# A nanobody at the strands and loops of a DUF3859 domain

The starting design was a nanobody that set all three of its CDR loops against a DUF3859 domain-containing protein from Paracoccaceae. Every structure and binding verdict here was computed rather than measured.

Target sequence: MIDPSVAALQLGVFCALQEMNQRPAPGTLSGWIHVPEGEIDFHWPDRQIVPAQIGLAFGVKSRMTPGVFASGEMRVYRPGRTTPETWDSTFTDLSDQFGFFRFDREDELIPGTWRFEAWAGETRLYAVEFEVAPTAALPRIAQACGAIS

Starting nanobody: EVQLVESGGGLVQAGDSLRLSCTASGRISSNFVMAWFRQAPGKEREFVSVIAWSDGIADYADSVRGRFSISADSAKNTVYLQMNSLKPEDTAVYYCAVPDFKNRVVRITSKANFHWGQGTQVTVSS

Numbering is sequential along each chain and follows no antibody scheme. In CDR3, R104, V106 and I108 made main-chain hydrogen bonds with target S71, F69 and G67, much as paired strands do. Binder V33, V50, A52 and D59 gathered around target F69. In CDR1, the N31 backbone bonded to target S71, while D55 in CDR2 bonded to target T90. Each step changed the parent sequence, meaning the best nanobody up to that point.

## CDR1 and CDR2 around target F69 and T90

Step 1 made S30R, D55N and R107T, and predicted recognition was poorer than in the parent sequence, which was kept. S30 had lacked a stable contact, D55 had bonded to target T90, and R107 had rested on target V68. The variant could not be placed reliably, so disruption of these contacts was only a possible cause.

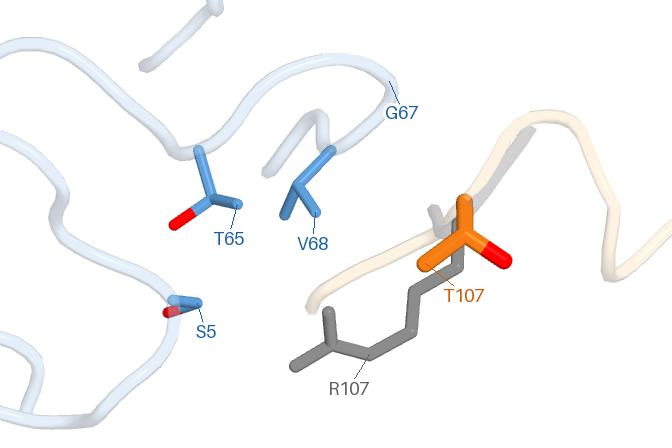
R107T near target S5, T65, G67 and V68, with the old side chain gray, the new one orange and target residues blue. In every panel, a dashed line is a polar contact in that particular model; some don't hold up in repeat predictions, and the text doesn't count them.

Step 2 made A52V, and the modelled complex was likely tighter than with the parent sequence. The CDR2 alanine had packed against target F69 and T90, whereas valine only grazed target F69, T92 and L94. Elsewhere, the binder's N31 backbone gained a bond to target T90, and its D59 no longer lay near the like-charged target D93. The benefit may therefore have come from a shift in seating. A52V was carried forward.

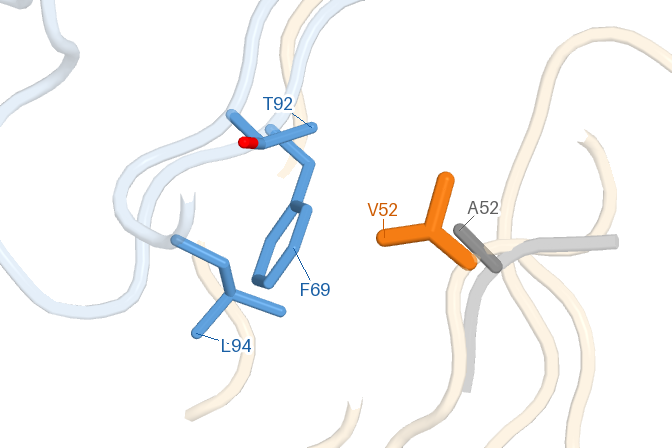
A52V beside target F69, T92 and L94, with the old binder laid onto the new pose.

Step 3 tested F32L; the predicted effect was strongly detrimental. In the new parent, this CDR1 ring lay against target F69, A70 and S71. Leucine gave no dependable pose, suggesting that a smaller, branched side chain could not replace the flat aromatic surface.

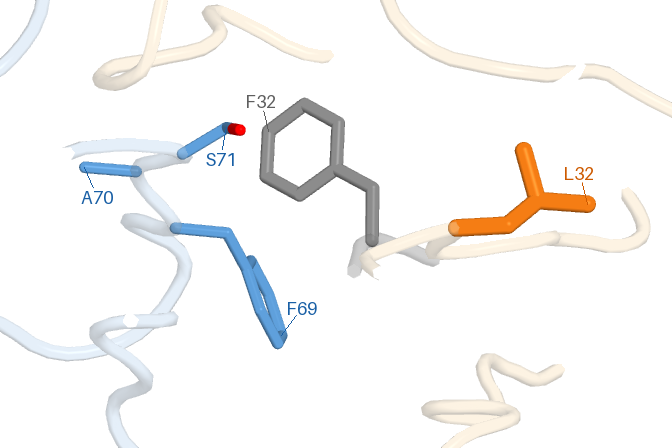
F32L beside target F69, A70 and S71, with the variant laid onto the earlier pose.

## CDR3 along the target strand

With I57F, R104M and V105W in step 4, predicted recognition was far poorer. Binder I57 had met target L94, while R104 had paired with target S71 and lain against A120 and G121. Binder V105 had lightly brushed target S5, V68, F69, A70 and A120. No reliable complex emerged, and either new ring may have been too bulky.

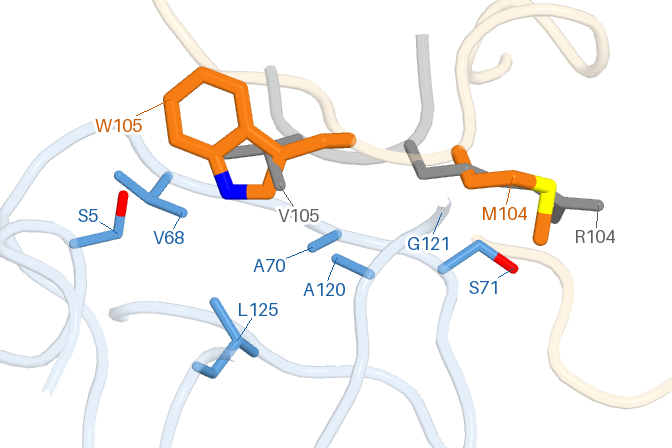
V105W and R104M among target S5, V68, A70, S71, A120, G121 and L125.

The step 5 complex, bearing D55L, R104Q and V105W, was predicted to be much looser. Binder D55 no longer held a steady contact in the parent, which pointed toward the two CDR3 changes beside target A120. Without a trustworthy pose, their effects could not be traced.

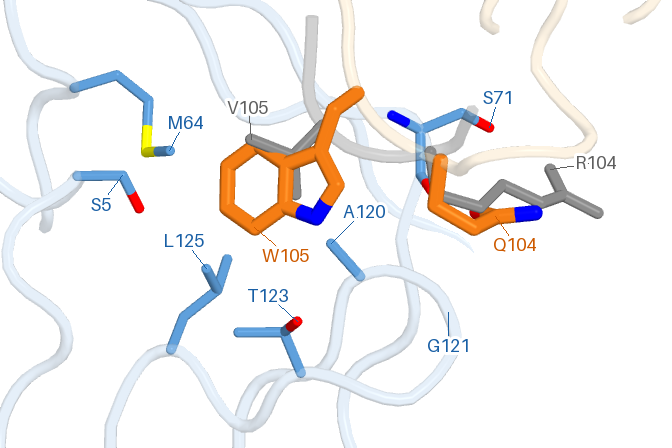
V105W and R104Q among target S5, M64, S71, A120, G121, T123 and L125.

Step 6 combined V52I, R104I and V106A; the computed verdict was strongly detrimental. The changes enlarged a CDR2 side chain near target F69 and altered the residues paired with target S71 and F69. The variant had no settled placement. Main-chain bonds may depend on the side chains that support them.

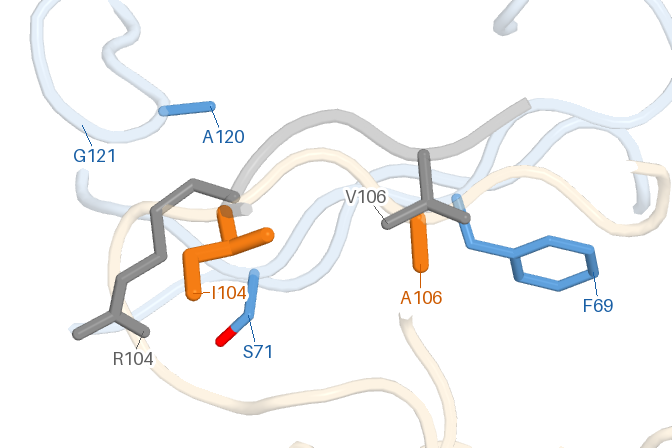
R104I and V106A beside target F69, S71, A120 and G121.

In the step 7 variant, R104K, V106I and R107Y, recognition was expected to be far poorer. The original residues had run along target S71, F69 and V68, and their replacements could not be positioned with confidence. Keeping a positive charge at 104 and a hydrophobic group at 106 was insufficient in this combination.

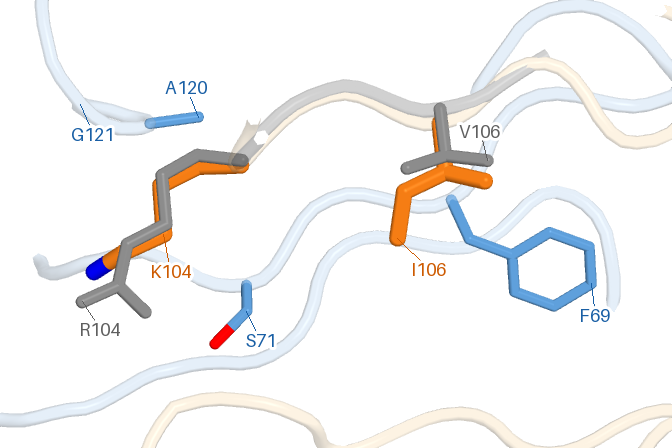
R104K and V106I beside target F69, S71, A120 and G121.

Step 8 introduced N31D, R104K and V106T, and the modelled complex was likely much looser. Binder N31 had bonded to target S71 and T90, and the other two had paired with the target strand. No credible pose remained. A new charge at 31 or a hydroxyl near target F69 could have been costly to bury.

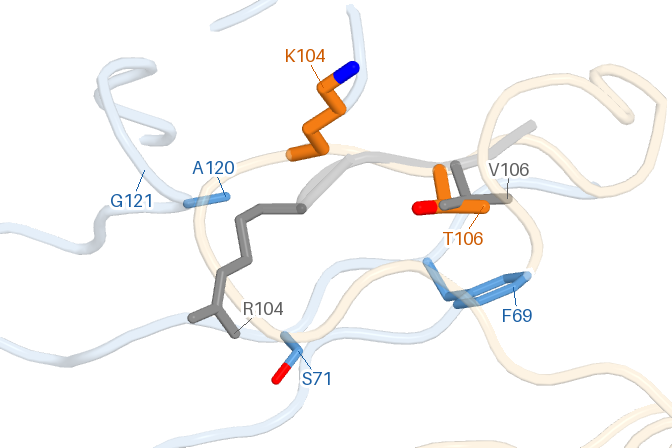
R104K and V106T beside target F69, S71, A120 and G121.

Step 9 tested V105H alone; the prediction was strongly unfavorable. Valine had sat loosely among mostly nonpolar target residues, including V68, A70 and A120. Histidine yielded no reliable placement, perhaps because its polar ring suited neither the shape nor the chemistry there. The A52V design remained the parent sequence.

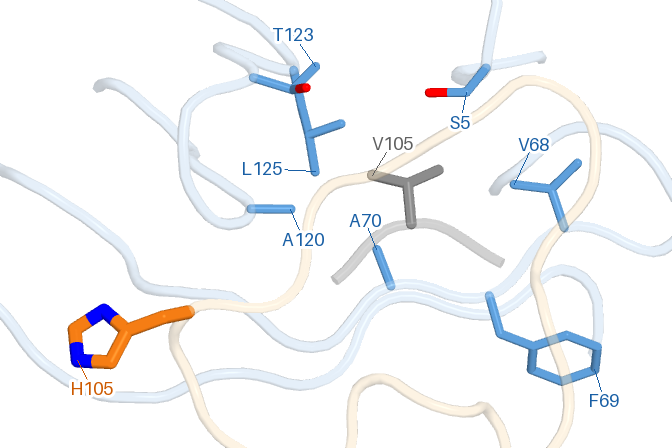
V105H among target S5, V68, F69, A70, A120, T123 and L125, with the variant laid onto the earlier pose.

## Contacts around target F69, S71 and L94

Step 10 made S29P, I57L and V106L, and predicted recognition improved over the parent sequence. L106 kept the main-chain bond to target F69 and added packing against it, plausibly through leucine's longer reach. L57 still met target L94, and binder position 29 still lacked a steady contact. Binder N31 gained contacts with target S71 and G72, while F32 lost its packing on target F69 and A70, and R107 its packing on target V68. No single change could be credited, and all were carried forward.

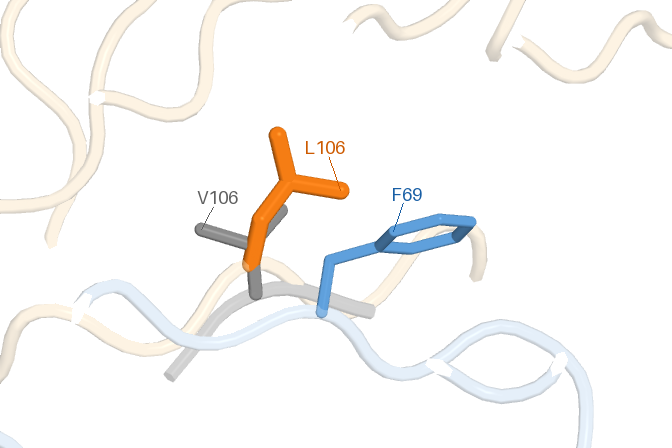
V106L beside target F69.

With S30I, R104Y and R107Y in step 11, the complex was predicted to be far looser. Binder S30 had only skimmed target D88, and R107 target S5, G67 and V68. R104 had lain firmly against target S71, A120 and G121, making its exchange for a rigid ring a plausible cause, although no dependable pose could confirm this.

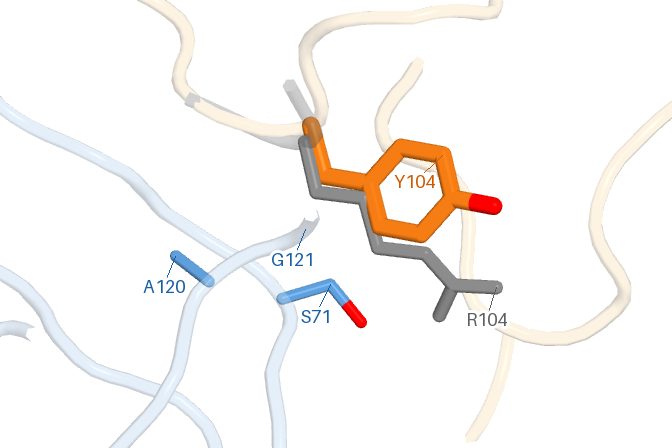
R104Y beside target S71, A120 and G121.

Step 12 tested S54K, F101L and R104L; the computed verdict was again strongly detrimental. Binder S54 had grazed target T90, and F101 had held no lasting contact. The variant could not be seated reliably, possibly because leucine did not reproduce arginine's fit over target S71, A120 and G121.

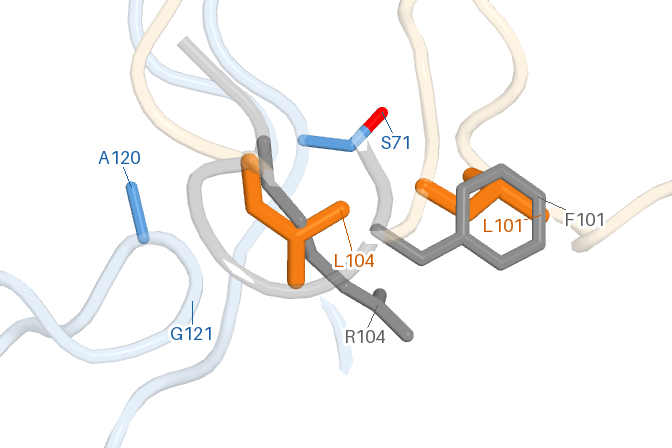
R104L and F101L with target S71, A120 and G121.

For N31H, V52S and A58R in step 13, predicted recognition was far poorer. Binder N31 had bonded to target S71 and the backbones of G72 and S89. V52 had rested on target T90, and A58 had brushed target L94. No clear pose emerged; histidine may have broken the polar network, or serine may have given up useful packing.

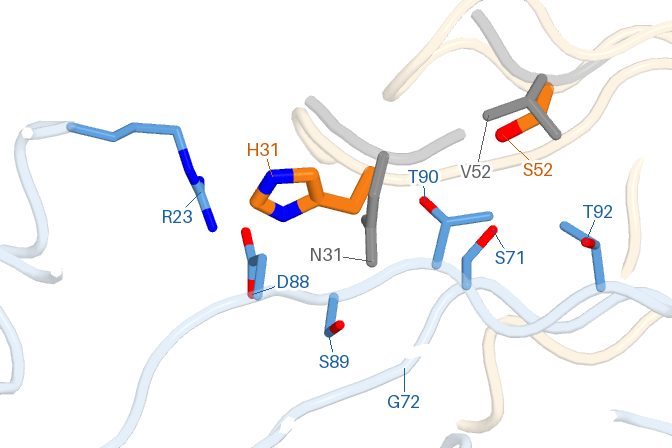
N31H and V52S among target R23, S71, G72, D88, S89, T90 and T92, with the variant laid onto the earlier pose.

## The target's A120 to T123 turn and L94 loop

Step 14 introduced V105I, I108T and A112E, and the modelled complex was likely much tighter than with the parent sequence. Where valine had made only glancing contacts, I105 packed against target A120 and T123. T108 preserved the main-chain bond and packing with target G67, binder position 112 still had no steady contact, and N31 lost its packing on target S89. Better filling at 105 was the most visible explanation, though it was not isolated. All the changes were carried forward.

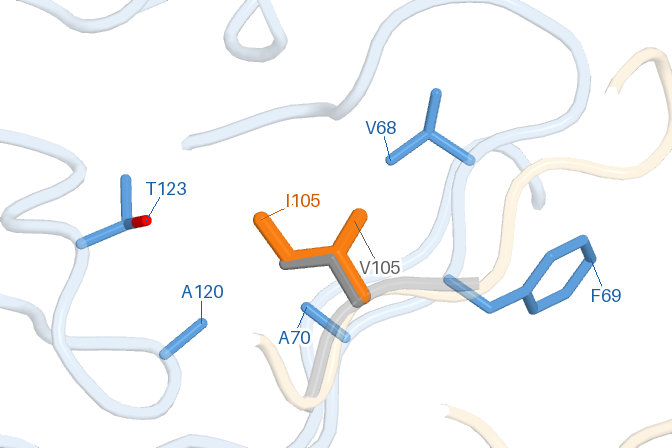
V105I among target V68, F69, A70, A120 and T123.

Step 15 tested L57Y; the predicted effect was strongly detrimental. This CDR2 leucine had nestled against target T92 and L94. Tyrosine left no convincing pose, suggesting a poor fit for an aromatic ring, consistent with the earlier combination containing I57F.

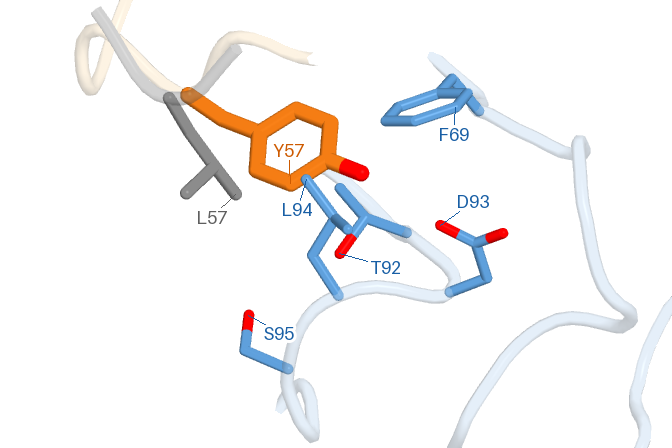
L57Y beside target F69, T92, D93, L94 and S95, with the variant laid onto the earlier pose.

In the I105L variant of step 16, predicted recognition was far poorer. Leucine still packed against target A120, but met A70 in place of T123. Because the two side chains are isomers, the result suggested that branching and reach toward target T123 mattered more than hydrophobic bulk alone.

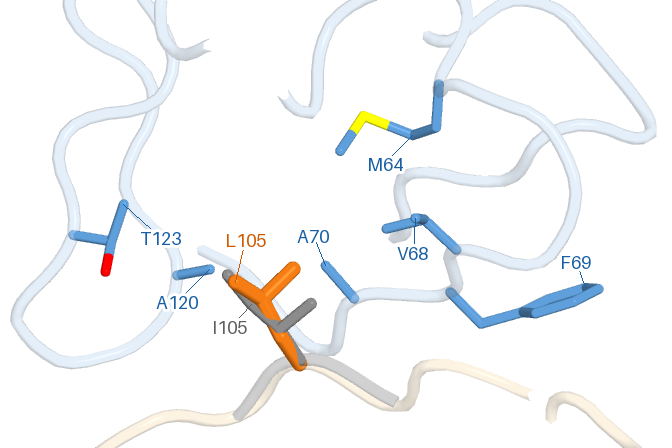
I105L among target M64, V68, F69, A70, A120 and T123.

With F101P in step 17, the modelled complex was likely no different from that of the parent sequence. Both residues merely grazed target G121, so this CDR3 ring seemed to contribute little. The change was not kept.

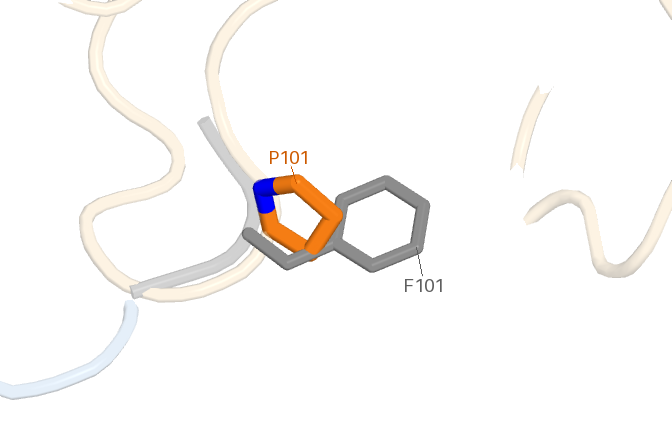
F101P, with no target residue close enough to be drawn.

Step 18 combined F101Q, K102Y and R104K; the computed verdict was strongly detrimental. Q101 lost the light touch on target G121. Binder K102 had paired with and packed against target E122, whereas Y102 made a backbone bond to target S71. K104 kept its bond to target S71 but lacked arginine's packing. Binder N103 and T108 gained bonds to target G121 and G67, and N31 lost one to target S89. The new bonds apparently did not repay the lost contacts, and the parent sequence was retained.

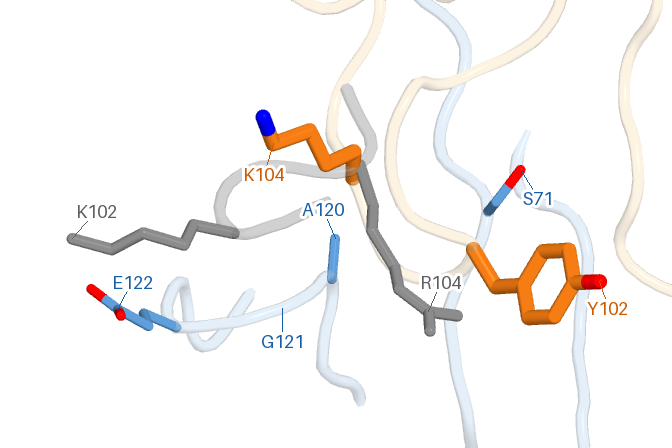
R104K and K102Y beside target S71, A120, G121 and E122.

## The whole interface

The best design came from step 14 and carried S29P, A52V, I57L, V105I, V106L, I108T and A112E. It was predicted to bind far better than the starting nanobody, with a confidently modelled interface.

Final nanobody: EVQLVESGGGLVQAGDSLRLSCTASGRIPSNFVMAWFRQAPGKEREFVSVIVWSDGLADYADSVRGRFSISADSAKNTVYLQMNSLKPEDTAVYYCAVPDFKNRILRTTSKENFHWGQGTQVTVSS

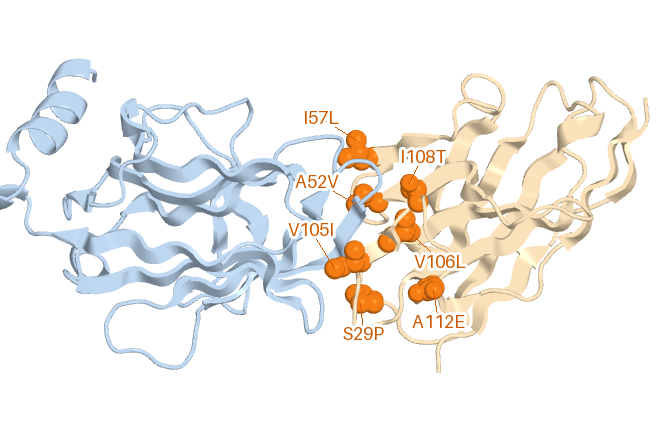
The final complex, with the target pale blue, the binder pale orange and side chains that differ from the start as orange spheres.

The predictions favored a CDR3 whose main chain paired with target E122, S71, F69 and G67 through binder positions 102, 104, 106 and 108. The preferred side chains added packing: lysine at 102, arginine at 104, isoleucine at 105 and leucine at 106. Position 108 kept its contacts with either isoleucine or threonine, and 101 tolerated proline. In CDR1, the models favored a hydrogen-bonding asparagine at 31 and phenylalanine at 32. Aliphatic residues at binder positions 33, 50, 52 and 57 covered target F69, T90, T92 and L94.

The clearest changes to avoid, each predicted to be harmful alone, were leucine at 32, tyrosine at 57, and histidine or leucine at 105. Every variant that replaced R104 also fared far worse, even with lysine, although each carried other changes too. Overall, the predictions favored intact backbone pairing, supported by modest nonpolar side chains of closely matching shape.